The binder covered a largely helical surface of a carrier domain-containing protein from Actinomadura, where exposed leucines and valines lay beside several acidic side chains. Every structure described here was modelled, and every effect on binding was judged computationally from the predicted interface rather than measured.

The target sequence was: MSNAELGTADEFLTEMEDIYADLKQVRRSIRLGDVIAKDLGVDSLDALEMLVVLENTYGVTLVGNPQVAAVETVGDLHTLLGALTGARA

The starting design, a 93-residue minibinder, was: QTLEELIASDDAYAPVLAFKAFLKDYKKKKKKASKKDLRRFLKRFRKILKRKDYRLKNILYTIAERFDDEELKNEFKEYLEEIEDFDEDEEDD

Predicted structure:
């Protein structure tokens, strides 16, 4: 109840667009293939904030999790969140 | 560039990890934050907190939302706001 469940890729993209809008004060569409650093223009502090928001949203650990080393795209992030929330269930 | 490479290269990474651990320890031990405990923590990362814009503070505020203790959250917000007002070169050696 306190943690959101990870939904479909489209539901995740909607959540990411909301996080991005809060972070950058600009709304844009986000696709699974977007490279977070390059295509979204997310710097190191943006990325830290985004991950902490996602930790709060889904009740998982991302900052300090070595599996984040494999994440480059938004789709990679969705896949990791699926593994983390699925393992919890 | 991977996401981990991006965040690990920033000197804000250490205080974020430390703050997550700090709050977890306080929650686990059912401690109440004291001004001394928070001041000691902020002094440890004072230079980084002063160099960054408000964005690092926002990250710490977001982590603090994990506590369901409004008094603790207000104390952290107050102390984080005060760090920009601290005399940066006095006292410390």
């Amino acid at each position: 109840m306190s943690n959101a469940e990870l939904g479909t890729a489209d539901e995740f993209l909607t959540e990411m667009e909301d996080i991005y809008a809060d972070l950058k004060q600009v709304r844009r569409s986000i696709r699974l293939g977007d490279v977070i650093a390059k295509d979204l223009g997310v710097d190191s502090l943006d990325a830290l904030e985004m991950l902490v928001v996602l930790e709060n949203t889904y009740g998982v650990t991302l900052v300090g999790n070595p599996q984040v080393a494999a994440v480059e795209t938004v789709g990679d992030l969705h896949t990791l969140l699926g593994a983390l929330t699925g393992a919890r269930a | 560039q991977t996401l981990e490479e991006l965040i690990a290269s920033d000197d804000a990474y250490a205080p974020v990890l430390a703050f997550k651990a700090f709050l977890k320890d306080y929650k686990k031990k059912k401690k109440k934050a004291s001004k001394k405990d928070l001041r000691r923590f902020l002094k440890r990362f004072r230079k980084i907190l002063k160099r960054k814009d408000y964005r690092l503070k926002n990250i710490l505020y977001t982590i603090a939302e994990r506590f369901d203790d409004e008094e603790l959250k207000n104390e952290f917000k107050e102390y984080l706001e005060e760090i920009e007002d601290f005399d940066e070169d006095e006292e410390d050696d």

Each round altered the current lead, initially the starting design. Residues belong to the binder unless identified as the target's.

The first round, p.Leu17Trp + p.Ile63Phe, replaced residues resting on target Val63 and Val52, respectively. It rendered the binder far less potent in predicted binding. No reliable pose emerged, perhaps because one or both aromatic rings were too bulky against these valines.

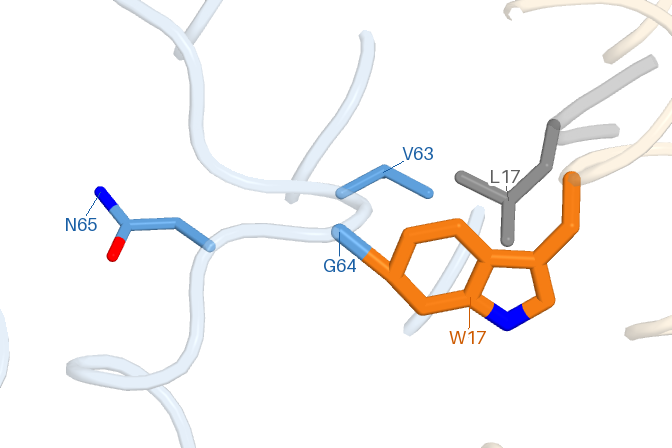
The p.Leu17Trp change beside target Val63, Gly64 and Asn65, with the old side chain gray, the new one orange and target residues blue. Only one of the repeated predictions is pictured each time, with dashes for its possible hydrogen bonds; the description keeps to bonds found in a majority of the models.

In p.Gln1Leu + p.Leu3Met, Gln1 had only grazed the target, whereas Leu3 had nestled among target Ile36, Leu51, Val68 and Val71, sharing a backbone hydrogen bond with the last. The binder ended up with much worse predicted binding and no dependable placement. Flexible methionine may have filled this hydrophobic pocket less well than branched leucine.

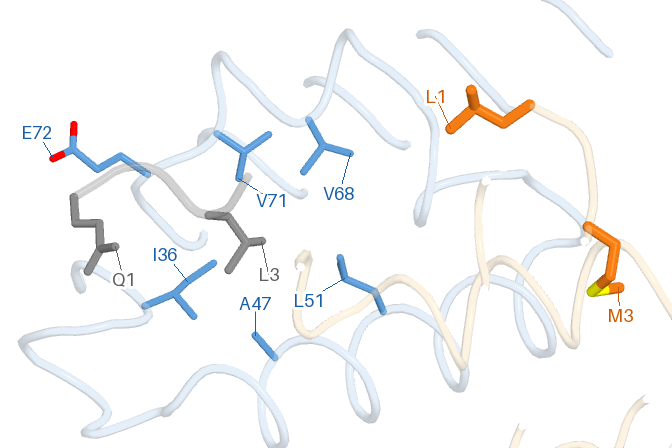
An overlay of p.Gln1Leu + p.Leu3Met on the earlier pose, near target Ile36, Val71 and Glu72.

The p.Leu3Lys + p.Tyr13His round altered the same leucine and a tyrosine lying against target Val63. The computed verdict was strongly unfavorable, and the pose uncertain. Burying a charge was a plausible cause, although histidine could have contributed.

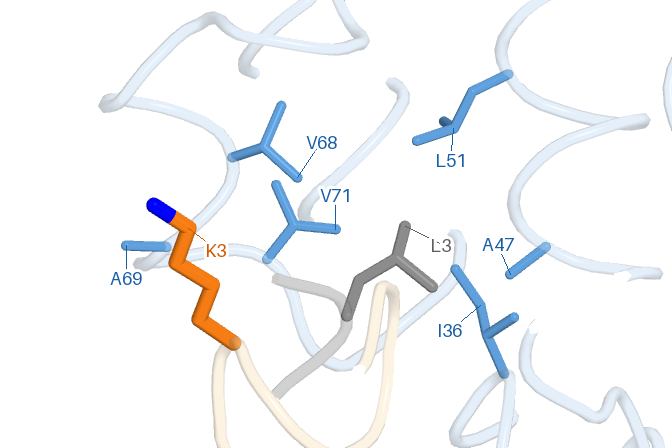
An overlay of p.Leu3Lys on the earlier pose, among target Ile36, Leu51 and Val71.

With p.Leu3Phe + p.Arg55Leu, the pocket leucine changed alongside an arginine that had touched target Leu45 and formed salt bridges with target Asp43 and Asp46. The variant's modelled binding greatly underperformed the current lead's. No trustworthy pose was found; the loss of charge pairing, a poorly fitting ring, or both could have been responsible.

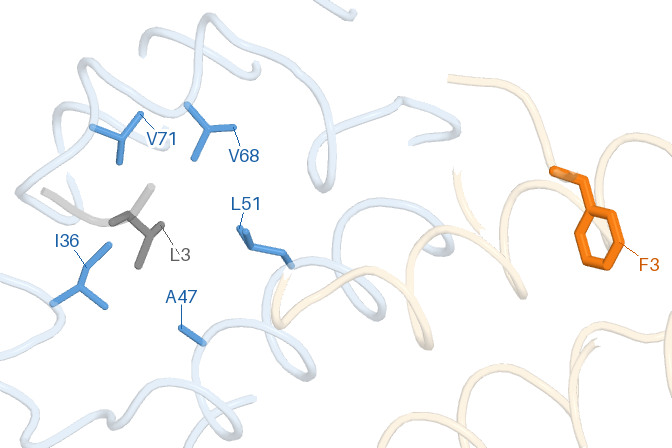
An overlay of p.Leu3Phe on the earlier pose, among target Ile36, Leu51 and Val68.

Next, p.Glu4Gly + p.Ile7Leu altered the first helix, where Glu4 had contacted target Val68 and Ala69, and Ile7 target Ala47 and Leu48. This left the binder neither more nor less potent in predicted binding, and was not carried forward. Gly4 and Thr2 hydrogen-bonded to the backbone of target Ala69, Leu7 retained target Leu48, and Thr2 and Lys52 reached target Ala70 and Leu45, respectively. These gains may have offset the lost packing.

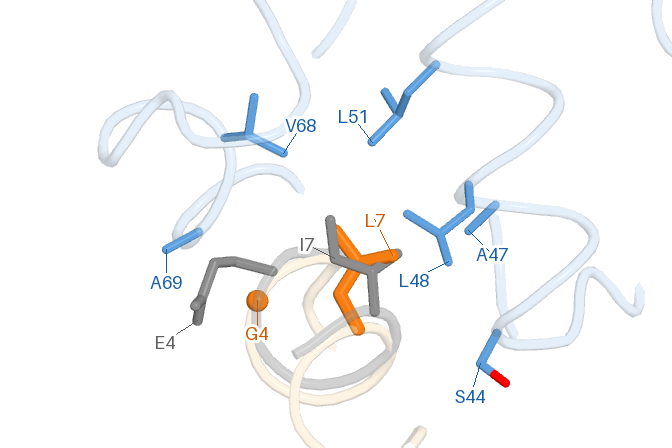
The p.Glu4Gly + p.Ile7Leu changes beside target Ala47, Leu48, Val68 and Ala69.

In p.Val16Gln + p.Arg66Tyr, the valine had leaned on target Leu48, while the arginine had brushed target Glu55 and Asn56. The binder came out far worse in predicted binding and could not be placed reliably. A polar amide beside leucine, or the removal of positive charge near glutamate, might have accounted for this.

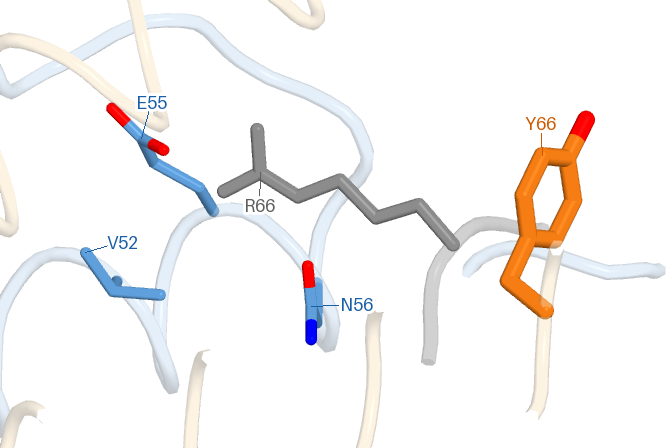
An overlay of p.Arg66Tyr on the earlier pose, beside target Val52, Glu55 and Asn56.

The p.Ile63Val + p.Glu65Asp round shortened one residue seated on target Val52 and another scarcely reaching target Asn56. The computed verdict was sharply negative, with no settled pose. Since both larger and smaller replacements had fared poorly, isoleucine may have fitted position 63 closely, although neither was tested alone.

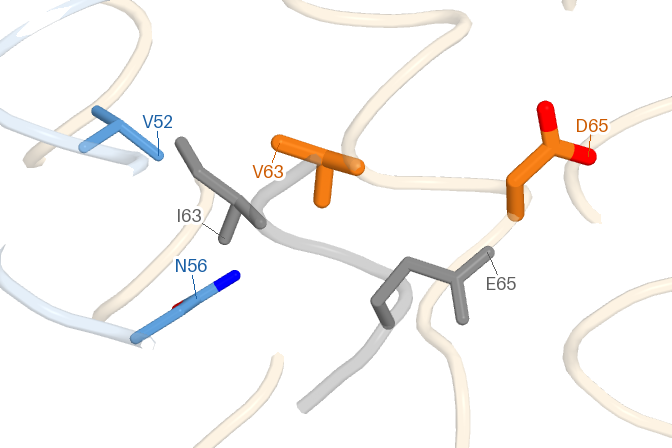
An overlay of p.Ile63Val + p.Glu65Asp on the earlier pose, beside target Val52 and Asn56.

The p.Ala12Ser + p.Arg66Tyr round involved only glancing contacts, those of Ala12 with target Leu45 and Leu48 and of Arg66 with target Glu55 and Asn56. Predicted binding fell far below the current lead's, and the pose was unresolved. The recurring tyrosine suggested, without proving, that Arg66 mattered more than its faint contacts implied.

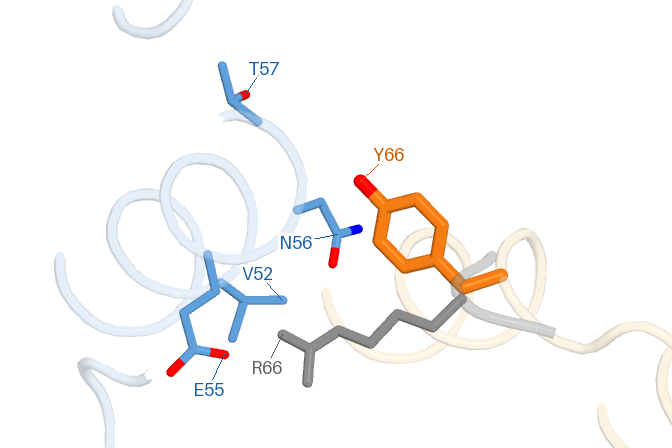
An overlay of p.Arg66Tyr on the earlier pose, beside target Glu55, Asn56 and Thr57.

In p.Ala12Val + p.Leu17Ile, that alanine changed together with the leucine resting on target Val63. The pair made the binder less potent in modelled binding. Val12 packed against target Leu45 and Ile17 retained target Val63, so the contacts did not explain the decline. Both new side chains were beta-branched, which may have suited the second helix poorly.

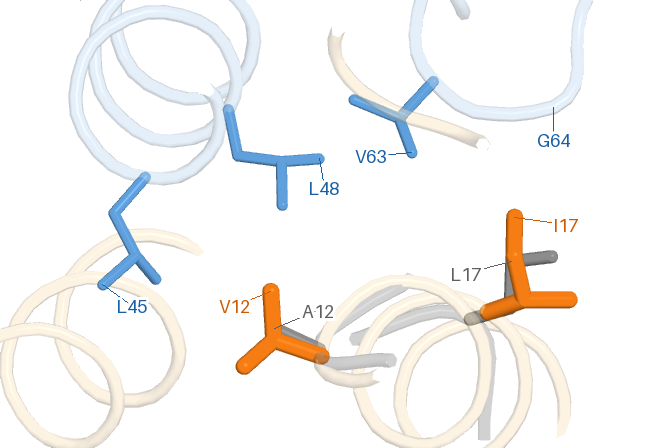
The p.Ala12Val + p.Leu17Ile changes beside target Leu45, Leu48 and Val63.

In p.Asn58Arg + p.Asp68Lys, Asn58 had hardly reached target Glu49, and Asp68 had made no consistent contact. The binder ended up with better predicted binding, and this variant became the current lead. Arg58 lay against target Glu49 and formed a salt bridge with it, while Ile7 gained target Leu51 and Lys52 gained target Leu45. The new charge pair was a likely contributor, but Lys68 could also have helped through longer-range attraction to the acidic target.

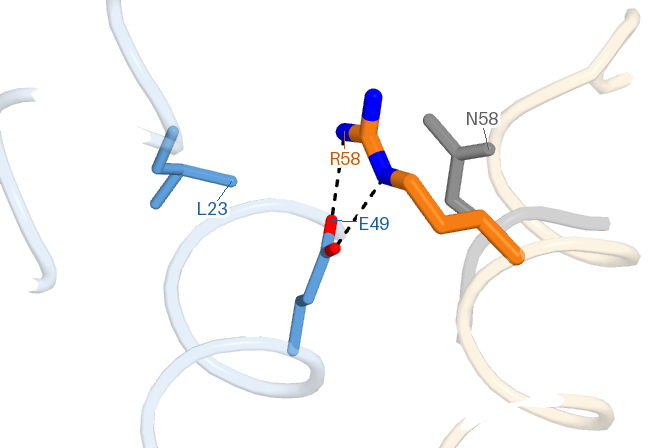
The p.Asn58Arg change beside target Leu23 and Glu49.

The p.Asp10Arg + p.Lys20Arg round replaced an aspartate hydrogen-bonded to target Ser44, and a lysine that had paired with target Glu55 and bonded to the backbone of target Val63. The computed verdict was heavily unfavorable. Arg20 preserved both interactions, whereas Arg10 touched target Ser44 and Leu45 without the hydrogen bond. Despite gains elsewhere, Lys52 and Ile59 lost target Leu45, suggesting that disruption around this residue was costly.

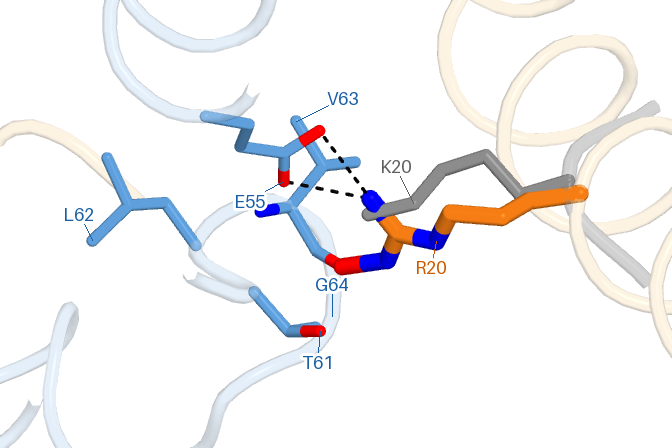
The p.Lys20Arg change beside target Glu55, Leu62 and Val63.

With p.Leu3Tyr + p.Tyr13Phe, the changes returned to the pocket leucine and the tyrosine on target Val63. The variant underperformed the current lead in predicted binding. Tyr3 kept the pocket contacts and added a hydrogen bond to the backbone of target Ala47, and Phe13 retained target Val63, but Ile7 lost target Leu51. The larger ring at position 3 may have crowded Ile7, although the contacts offered no clear explanation.

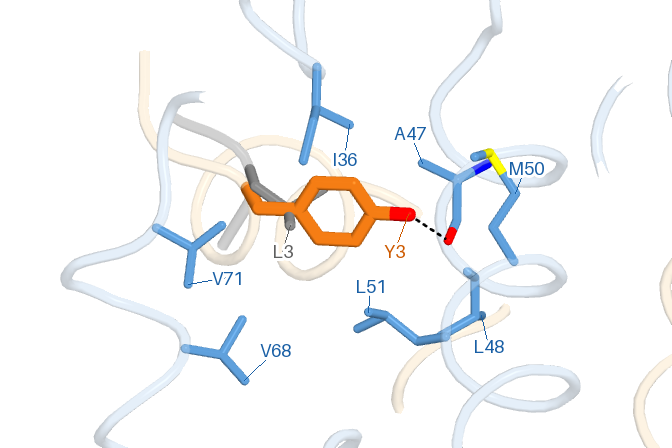
The p.Leu3Tyr change among target Ile36, Ala47, Leu51 and Val71.

The p.Ala12Lys + p.Arg66Val round replaced the alanine skirting target Leu45 and Leu48, and an arginine that in the current lead formed a salt bridge with target Glu55 and a hydrogen bond with target Asn56. It rendered the binder much less potent in predicted binding, with no credible pose. Valine could supply neither interaction, and lysine may have been ill suited to the nearby leucines.

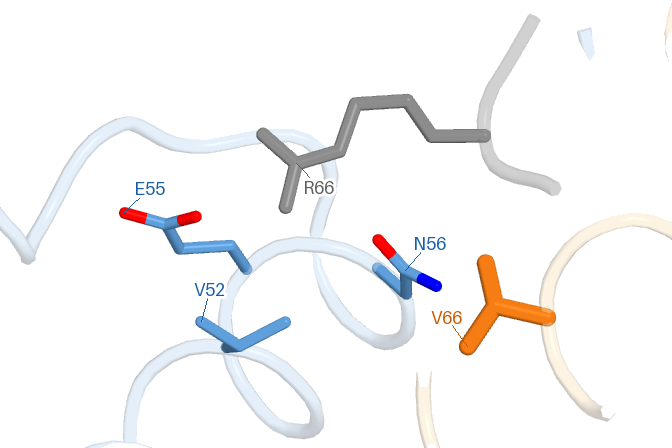
An overlay of p.Arg66Val on the earlier pose, beside target Val52, Glu55 and Asn56.

In p.Ile59Asn + p.Arg66His, the same arginine changed with an isoleucine set against target Leu45, Glu49 and Val52. Modelled binding ended up far worse. Asn59 kept only target Glu49, and His66 bonded to target Asn56 but made no salt bridge. Lost hydrophobic packing and lost charge pairing could both have contributed.

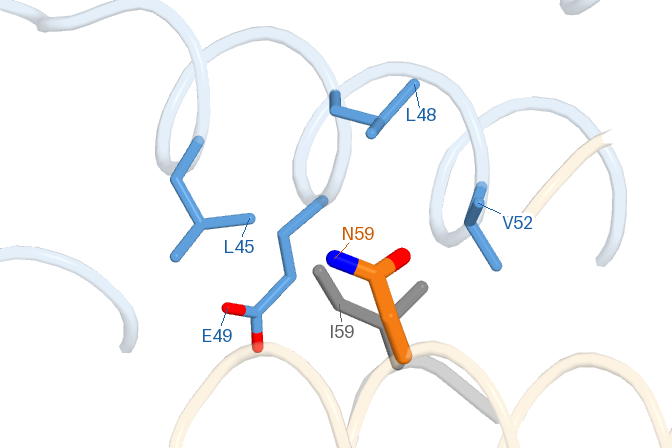
The p.Ile59Asn change beside target Leu45, Leu48, Glu49 and Val52.

The p.Val16Ala + p.Arg66Ile round replaced a valine now only skimming target Leu48, Val52 and Val63, and the arginine engaging target Glu55 and Asn56. The computed verdict was strongly adverse, and the placement indeterminate. Every variant lacking Arg66 had fared very poorly, which pointed to a need for its reach and charge, although each carried another change.

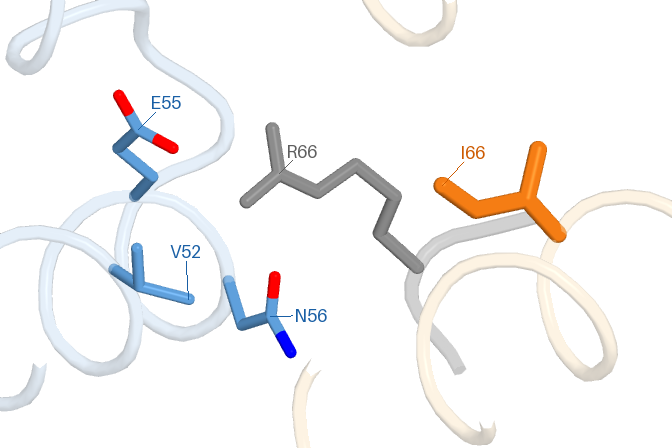
An overlay of p.Arg66Ile on the earlier pose, beside target Val52, Glu55 and Asn56.

In p.Thr2Asn + p.Leu49Ile, Thr2 of the current lead had only brushed target Ala37, and Leu49, in the third helix, had lacked any stable target contact. The variant outperformed the current lead in predicted binding and replaced it. Asn2 rested on target Ala69, Ile59 gained target Leu48, and Arg66 added a hydrogen bond to the backbone of target Val52. Either change might have subtly reseated the helices.

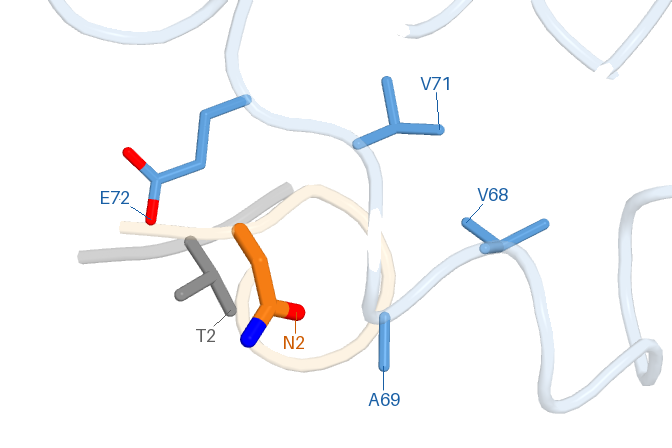
The p.Thr2Asn change beside target Val68, Ala69, Val71 and Glu72.

The best design overall thus carried p.Thr2Asn + p.Leu49Ile + p.Asn58Arg + p.Asp68Lys. It was predicted to bind better than the starting design, through a confidently modelled interface.

Its sequence was: QNLEELIASDDAYAPVLAFKAFLKDYKKKKKKASKKDLRRFLKRFRKIIKRKDYRLKRILYTIAERFKDEELKNEFKEYLEEIEDFDEDEEDD

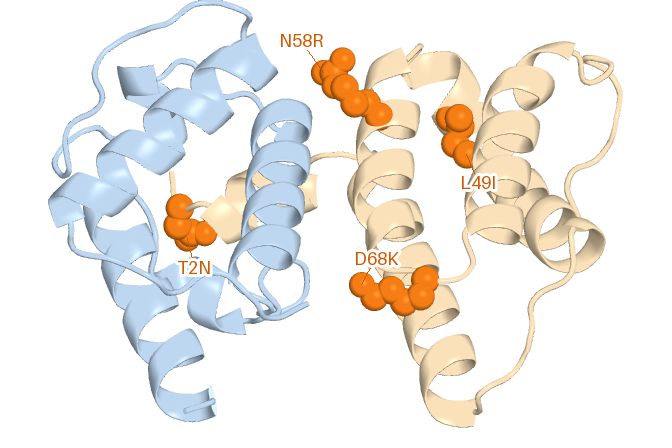
The final complex, with the target pale blue, the binder pale orange and side chains differing from the start as orange spheres.

Taken together, the predictions favored a closely fitted hydrophobic centre: Leu3 in the pocket of target Ile36, Leu51, Val68 and Val71, Ile7 and Ile59 on target Leu48, Tyr13 and Leu17 on target Val63, and Thr62 and Ile63 on target Val52. Around it they favored long, positively charged side chains, with Arg55 facing target Asp43 and Asp46, Arg58 facing target Glu49, and Lys20 and Arg66 facing target Glu55. Position 10 appeared instead to suit a short hydrogen-bond acceptor for target Ser44. Because changes came in pairs, these preferences remained inferences. The predictions nonetheless argued against replacing Leu3 or Ala12, resizing Ile63, placing polar groups on the hydrophobic patch, and giving up the arginines that met the target's acidic residues.